# Nanobody design against a Nosocomiicoccus DUF1798 protein

Target, a DUF1798 domain-containing protein from Nosocomiicoccus: MNSDLKSSDLRMYLKEVKHKYETAQNGYNYSFENEIQPFLNYADKIATSIESISSDRYYNSDTKVKLSQQITELAMACHKKEFKTRLFNEKFKFISMWFNYIINKELI

Starting nanobody, numbered sequentially along the chain: QLQLVESGGGLVQAGGSLRLSCTASGSTEPNGWFRQGPGKEREFVAVINDGGTVPYYVDSVKGRFTISRDNAKNTLYLQMNSLKSEDTAVYYCAAKGEGSFTLKYWGKGTRVTVSS

Modelled complex:
Amino acid sequence: MNSDLKSSDLRMYLKEVKHKYETAQNGYNYSFENEIQPFLNYADKIATSIESISSDRYYNSDTKVKLSQQITELAMACHKKEFKTRLFNEKFKFISMWFNYIINKELI
Amino acid sequence: QLQLVESGGGLVQAGGSLRLSCTASGSTEPNGWFRQGPGKEREFVAVINDGGTVPYYVDSVKGRFTISRDNAKNTLYLQMNSLKSEDTAVYYCAAKGEGSFTLKYWGKGTRVTVSS
């Protein structure tokens, strides 16, 4: 995952974050140390790798910082039962849009 | 010289309130609270993201405890309301290392005793 970020890693993050959010909304109580903390660590690695990707006209340094921040914020927030669906969808759409851009432009 | 210093613990009656503080020296950013009750394993209480905008709590304290951070003072807080005897524990402030929630730095702890 470190220097070899792959398209499958980005797709897996999106799948996992959505699954965790849906599971939390269905009443599941996550263990912080056994379930949440490992996922936060996973998300931190993706966020770090995202910042190391080459820039272009649209995927620039400001976007990298914002995307990296949103990845880690959503990784925590998706475990919260009280996190509003509208806010989840807004963050998910933002991250998904940039992951699709990165994949389609073959920046990785 | 990396130090996390908790304060604000004490003896309080059930139903009462305490506010814990954790001040970090150096470049450490505290972001979590854990506790260890008598004869129990250490358990997660609350964590907050670097920006101080997304808190997460163990279910047993939701609605009663509030984690917050004052970035200007590099200080993490835990406001504890409606305290119960089950909240009796040593409370530890923690900081993540290397941009990870694998917590590497812990304070000495501050004791909270809730009498019935």

All structures and binding changes here are computed rather than measured, and reflect how a predictive model rates each variant's interface.

## The CDR3 and CDR2 loops

Round 1. What happens with Leu103Phe in the binder's CDR3, where leucine only grazes target Gln37?

Prediction: The mutation is predicted to strengthen binding, and this variant becomes the template for further changes. Phe103 rests against target Phe32, suggesting a favorable pairing of aromatic rings. Binder Phe34 loses that same partner, but in CDR2, Asn49 gains contact with target Met76, and Thr53 and Val54 with target Glu73.

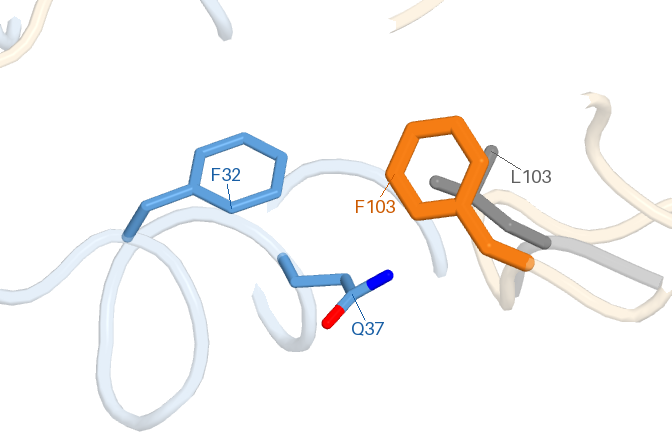
Leu103Phe, with the old side chain in gray, the new one in orange, and target Phe32 and Gln37 in blue. In every panel, a dashed line is a polar contact in that particular model; the text goes by what most predictions agree on, which may be fewer bonds.

Round 2. Binder Asn49 lies against target Met76. What does Asn49Pro do?

Prediction: Predicted affinity is far lower, so the template stays. The model cannot place the binder reliably. Proline restricts the backbone and lacks an amide hydrogen, which may distort CDR2.

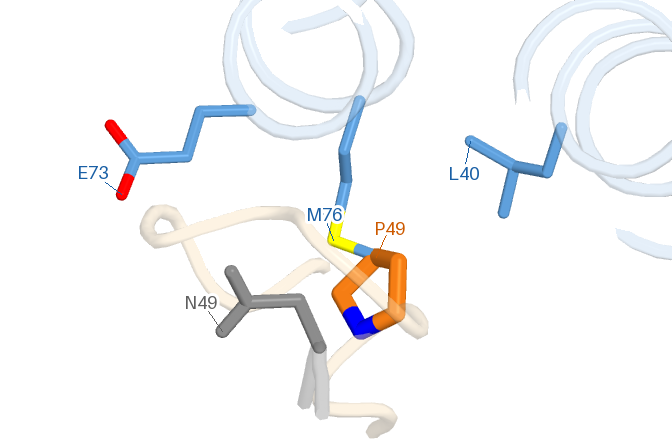
Asn49Pro laid onto the template's pose, near target Leu40, Glu73 and Met76.

Round 3. How does Val54Thr/Phe103Trp fare, given that the valine touches target Glu73, Met76 and Ala77, and the phenylalanine touches target Phe32?

Prediction: The pair underperforms badly in silico and is dropped. No dependable binding mode emerges. A hydroxyl in a packed site or an oversized ring could be responsible, but their effects cannot be separated here.

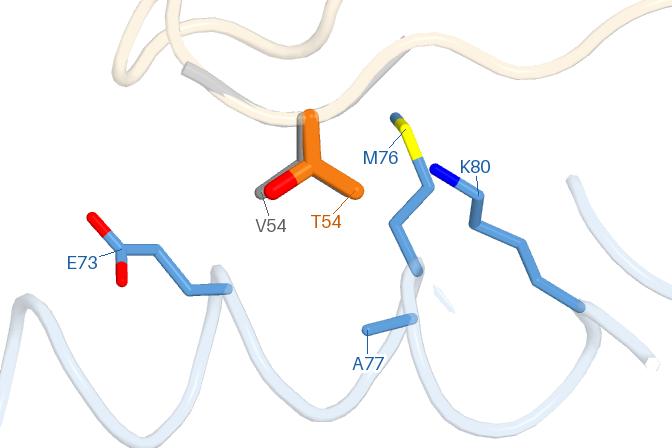
Val54Thr overlaid on the template's pose, with target Glu73, Met76, Ala77 and Lys80.

Round 4. In CDR3, Phe101 sits against target Leu40 and Met76 while its backbone hydrogen-bonds to target Gln37 and Asn41. What follows from Phe101Asp?

Prediction: It is predicted to weaken binding sharply, and Phe101 stays. The complex is too uncertain to read contacts from. A small, charged side chain is probably a poor cover for leucine and methionine.

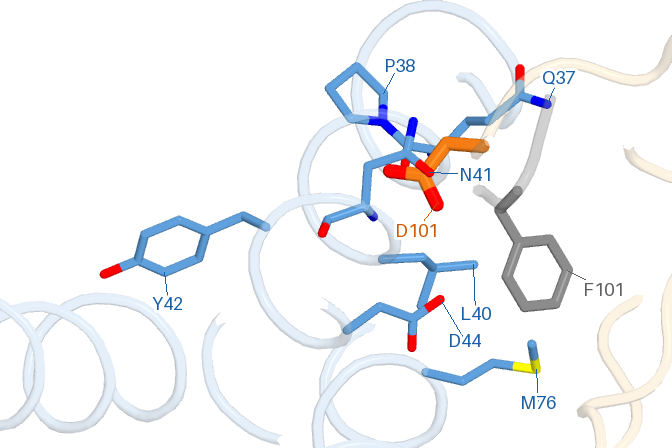
Phe101Asp placed on the template's pose, among target Gln37, Leu40, Asn41 and Met76.

Round 5. What if Asn49His puts a ring where the binder's asparagine meets target Met76?

Prediction: The variant is inferior by the score and is set aside. The binder docks differently, with His49 lying against target His19 and hydrogen-bonding to that residue's backbone and to target Thr23. The ring may fit poorly at the original site.

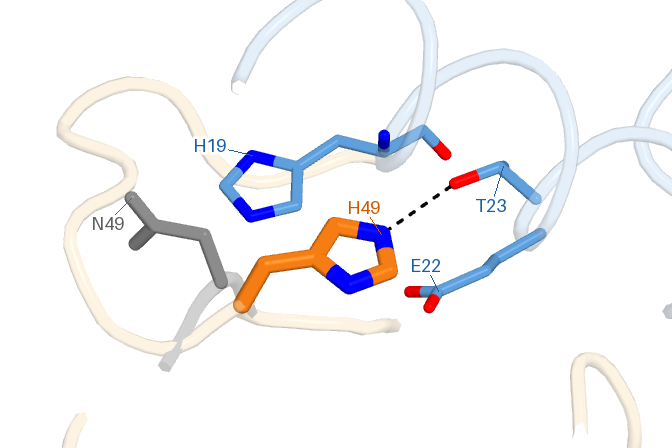
Asn49His with the old binder laid onto the new pose, beside target His19, Glu22 and Thr23.

Round 6. How does Phe101Glu affect the binder, whose ring covers target Leu40 and Met76?

Prediction: Predicted affinity is much lower, and the template is unchanged. No convincing pose is found. Glutamate reaches farther than aspartate but presumably brings the same cost of burying a charge.

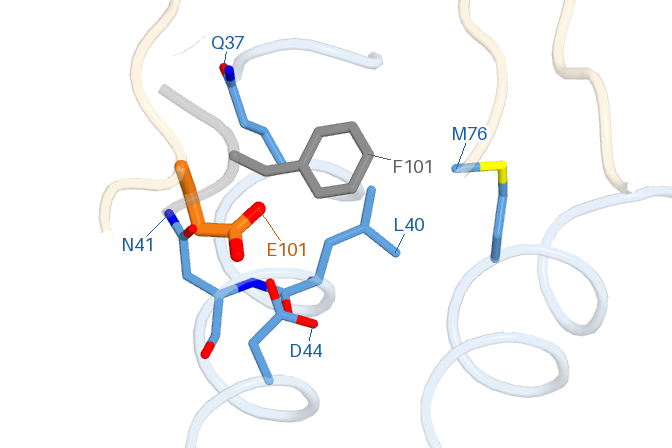
Phe101Glu superimposed on the template's pose, near target Leu40, Asn41, Asp44 and Met76.

Round 7. The backbone of binder Pro55 hydrogen-bonds to target Lys80, and binder Phe101 contacts target Gln37, Leu40, Asn41 and Met76. What comes of Pro55Asn/Phe101His?

Prediction: The combination is far inferior by the score and is discarded. Its placement on the target is unreliable. Histidine may be too polar a ring for this patch, though the proline replacement could also contribute.

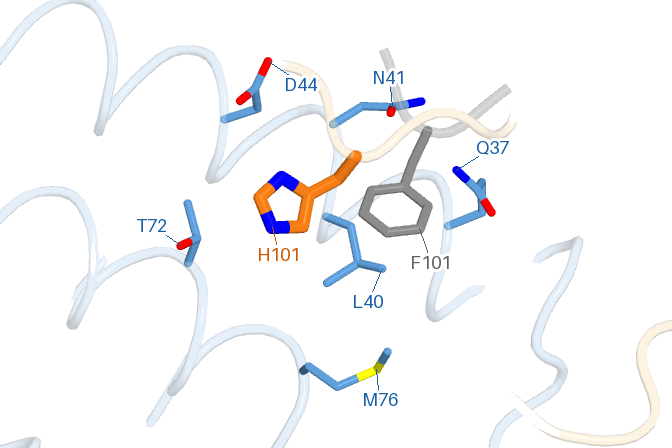
Phe101His with target Gln37, Leu40, Asn41, Asp44 and Met76.

## CDR3 and the target surface around Gln37

Round 8. Binder Glu98 has no steady target contact, and binder Thr102 only brushes target Gln37 and Asn41. What is the effect of Glu98Arg/Thr102Glu?

Prediction: The pair is predicted to boost binding and joins the template. Neither new side chain adds a contact. Instead, binder Lys96 forms a salt bridge with target Asp44, which binder Phe101 now also touches. The rearranged charges may reposition CDR3, but neither mutation can be credited alone.

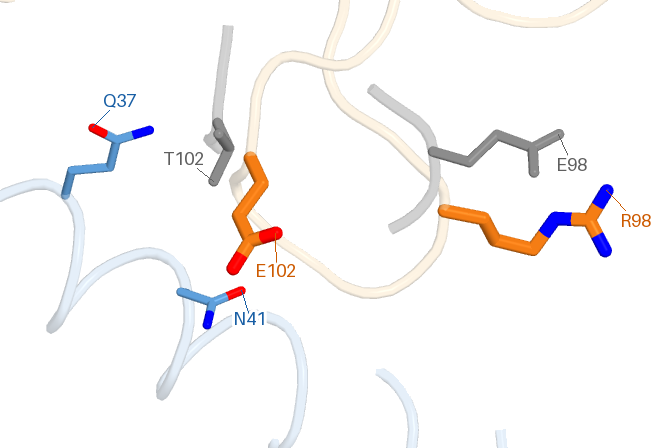
Glu98Arg/Thr102Glu, shown with target Gln37 and Asn41.

Round 9. Binder Phe101 now lies against target Leu40, Asn41, Asp44 and Met76. How does Phe101Thr compare?

Prediction: It underperforms by a wide margin in silico and is not kept. The model settles on no trustworthy pose. Since threonine is neutral, charge alone seems unlikely to explain this position's sensitivity, and hydrophobic bulk probably matters.

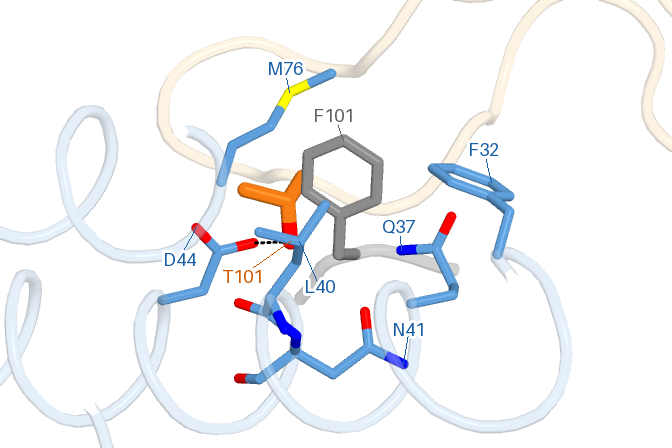
Phe101Thr amid target Leu40, Asn41, Asp44 and Met76.

Round 10. What does Phe101Asp do on this template, where the ring touches target Asp44 as well as Leu40, Asn41 and Met76?

Prediction: It is again predicted to diminish binding greatly, so the template stands. No reliable complex results. Besides removing the ring, aspartate might repel target Asp44.

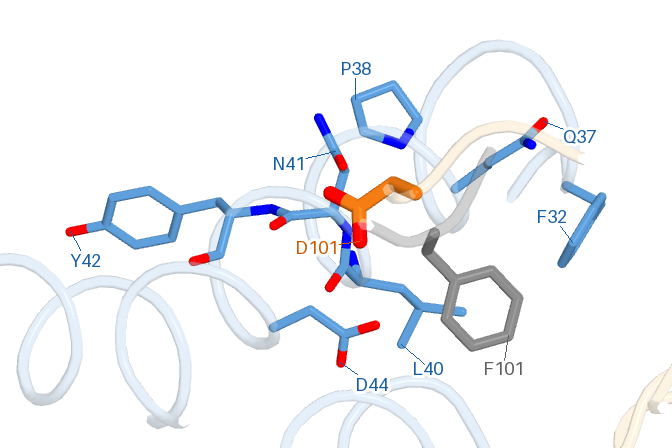
Phe101Asp laid onto the template's pose, beside target Gln37, Leu40, Asn41 and Asp44.

Round 11. Binder Phe103 leans on target Phe32. What about Phe103His?

Prediction: Predicted affinity is lower, and Phe103 is retained. His103 leaves target Phe32 and only skims target Gln37. Contacts shift elsewhere too, as target Glu73 trades binder Thr53 and Val54 for a hydrogen bond with binder Asn49. As in round 1, a nonpolar ring appears to suit this site.

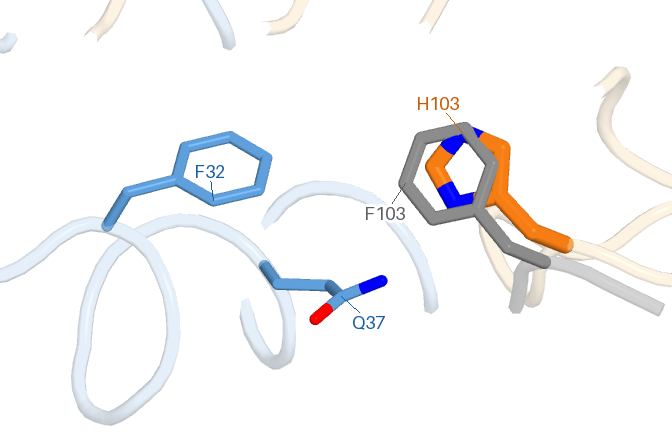
Phe103His near target Phe32 and Gln37.

## The residues surrounding target Met76

Round 12. In this template, binder Asn49 makes only glancing contact with target Glu73 and Met76. What does Asn49Arg bring?

Prediction: The variant is markedly inferior by the score, so Asn49 remains. Arg49 forms a salt bridge with target Asp44, hydrogen-bonds to the backbone of target Thr72, and lies along target Thr72 and Met76. However, binder Thr53 loses its bond to target Glu73, and binder Phe101 loses target Met76. The long side chain may displace more useful interactions than it adds.

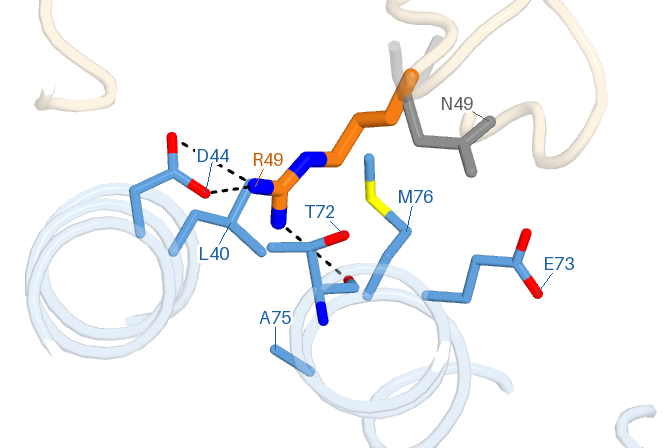
Asn49Arg with target Asp44, Thr72, Glu73 and Met76.

Round 13. Binder Val47, on the strand leading into CDR2, touches target Phe32 and Met76. How does Val47Leu fare?

Prediction: It is predicted to weaken binding and is left out. Leu47 keeps both partners and binder Phe34 regains target Phe32, but binder Tyr56 and Phe101 lose target Met76. The extra carbon may crowd these neighbors away.

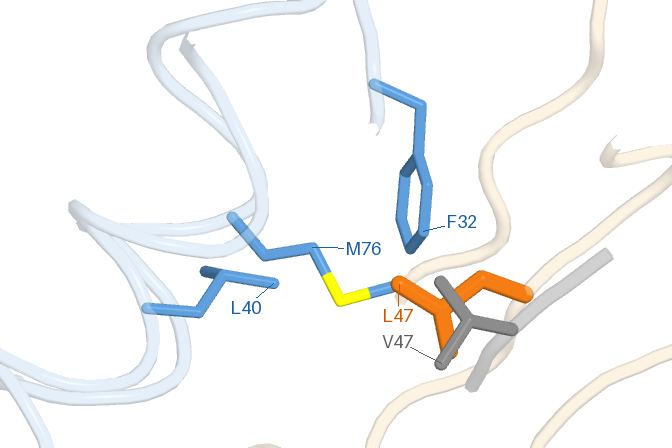
Val47Leu beside target Phe32, Leu40 and Met76.

Round 14. What results when Phe101Ser replaces the binder's ring against target Leu40, Asn41, Asp44 and Met76?

Prediction: Predicted affinity is far lower, and the template holds. The binder's position is left unresolved. Like threonine, serine is probably too small and polar for the space.

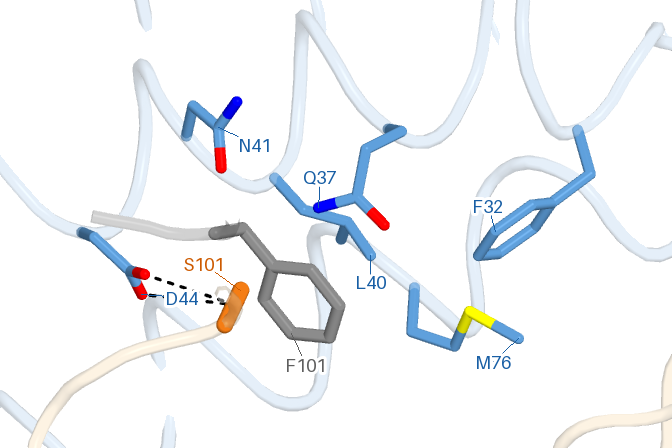
Phe101Ser among target Leu40, Asn41, Asp44 and Met76.

Round 15. In the CDR2 region, Gly51 has no lasting target contact, while Pro55 bonds through its backbone to target Lys80. What happens with Gly51Ser/Pro55Ser?

Prediction: This variant outperforms the template in silico and replaces it. Ser51 just reaches target Glu73, and Ser55 keeps the backbone bond. Binder Tyr56 gains a hydrogen bond to the backbone of target Met76, while binder Val54 shifts from target Glu73 to Lys80. Binder Phe101 and Phe103 lose target Met76 and Phe32, respectively. CDR2 may settle more favorably, though these mixed changes single out neither serine.

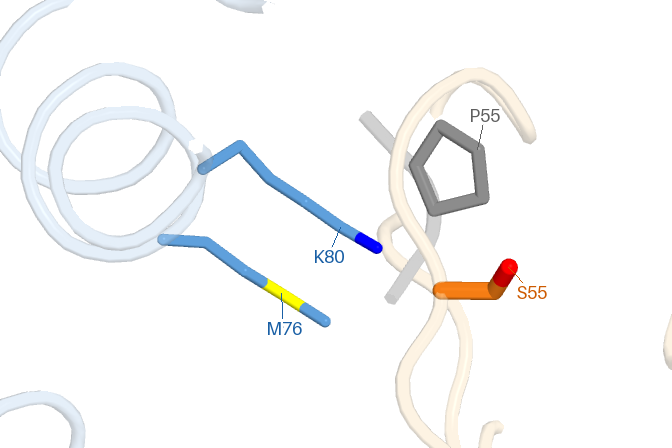
Pro55Ser next to target Met76 and Lys80.

Round 16. At the end of CDR2, Tyr56 touches target Phe32, Ile36, Met76, His79 and Lys80 and hydrogen-bonds to the Met76 backbone. What does Tyr56Ile do?

Prediction: It is superior by the score and is carried forward. Ile56 keeps only target Ile36, Met76 and Lys80, without the hydrogen bond. Binder Val54 recovers target Glu73, and binder Phe101 recovers target Met76 as binder Val47 loses it. A compact hydrophobic side chain may let both loops seat better.

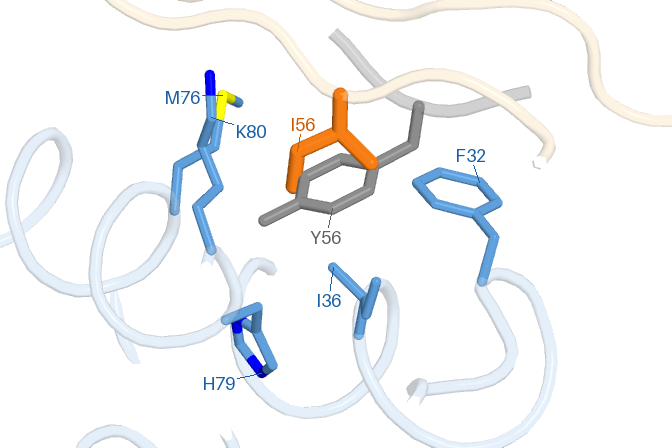
Tyr56Ile with target Phe32, Ile36, Met76, His79 and Lys80.

## CDR3 along the target helix bearing Asn41 and Asp44

Round 17. With CDR2 remodelled, binder Phe101 contacts target Gln37, Leu40, Asn41, Asp44 and Met76. How does Phe101Asp behave here?

Prediction: Once more it is predicted to diminish binding severely, and it is rejected. No credible pose appears, suggesting that the revised CDR2 cannot compensate for the missing ring.

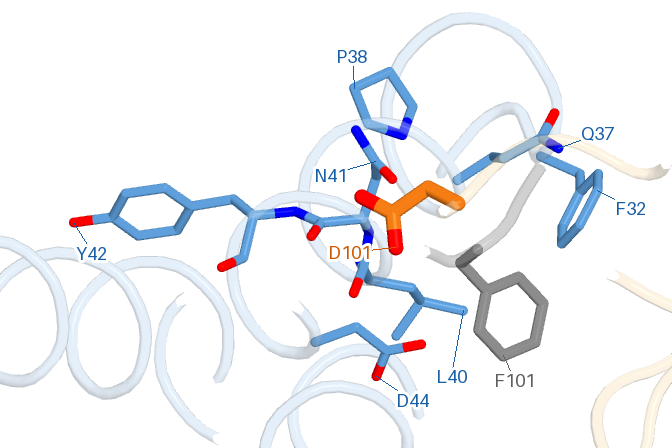
Phe101Asp overlaid on the template's pose, with target Gln37, Leu40, Asn41 and Asp44.

Round 18. What about Phe101Leu/Phe103Trp, which changes both the binder ring on target Leu40, Asn41, Asp44 and Met76 and the one now back on target Phe32?

Prediction: The pair underperforms in silico, so both phenylalanines stay. Leu101 holds only target Asn41, through packing and a backbone hydrogen bond. Trp103 exchanges target Phe32 for a hydrogen bond to target Gln37, and binder Lys96 gains one to target Asn41. These polar contacts apparently do not repay the lost hydrophobic packing, though each mutation's share is unknown.

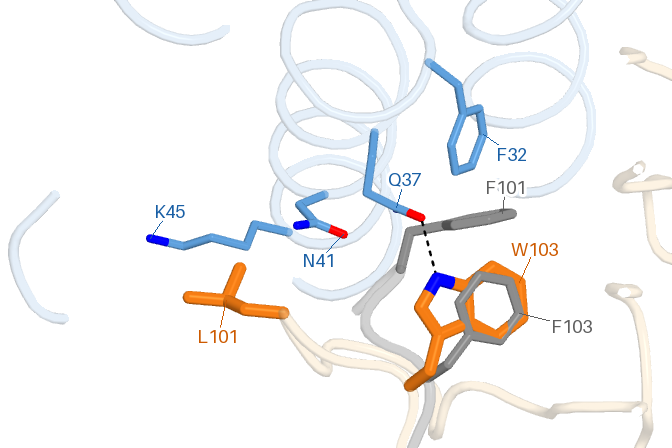
Phe101Leu/Phe103Trp with the old binder laid onto the new pose, near target Phe32, Gln37, Asn41 and Lys45.

Round 19. Binder Ser100 lightly touches target Asn41 and Asp44. What is the effect of Ser100His?

Prediction: Predicted affinity is lower, and serine is kept. His100 presses against target Asp44 and hydrogen-bonds to it through both backbone and side chain. Meanwhile, binder Lys96 loses its salt bridge, binder Phe101 its backbone bond to target Asn41, and binder Ile56 its contact with target Lys80. Histidine seems to compete with the binder's lysine for the same aspartate.

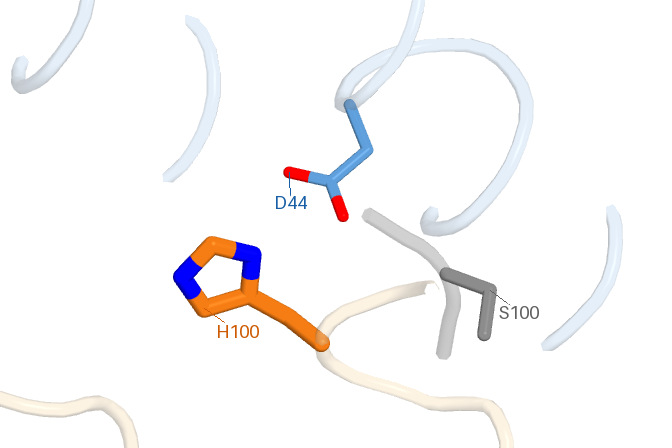
Ser100His beside target Asp44, with the old binder laid onto the new pose.

## The whole interface

The best design carries Gly51Ser/Pro55Ser/Tyr56Ile/Glu98Arg/Thr102Glu/Leu103Phe. Its predicted affinity is far higher than that of the starting nanobody, and its interface is modelled with confidence.

Final sequence: QLQLVESGGGLVQAGGSLRLSCTASGSTEPNGWFRQGPGKEREFVAVINDSGTVSIYVDSVKGRFTISRDNAKNTLYLQMNSLKSEDTAVYYCAAKGRGSFEFKYWGKGTRVTVSS

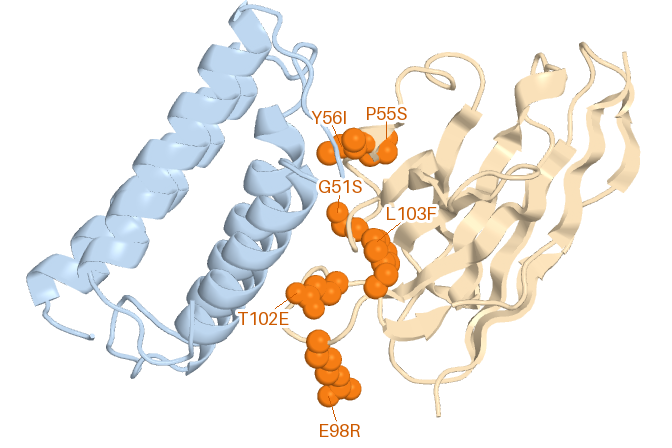
The final complex, with the target in pale blue, the binder in pale orange, and side chains that differ from the start as orange spheres.

What does this target want from a binder?

The predictions favor hydrophobic cover for target Phe32, Ile36, Leu40 and Met76. The clearest preference is for phenylalanine at binder position 101, where the ring spans target Leu40 and Met76 and the backbone bonds to target Gln37 and Asn41. Phenylalanine is also favored at binder position 103, joining binder Phe44 and Val47 around target Phe32.

In and around CDR2, compact side chains fare best: valine over leucine at 47, asparagine over histidine or arginine at 49, and isoleucine over tyrosine at 56. Binder Val54 adds packing against target Glu73, Met76 and Ala77. The polar links that appear worth preserving run from binder Lys96 to target Asp44 and from the backbone of binder Ser55 to target Lys80.

The predictions disfavor acidic or small polar residues at binder position 101, histidine at 103 and proline at 49. They also argue against larger side chains, such as binder Arg49 or His100, that gain contacts of their own while their neighbors lose established ones.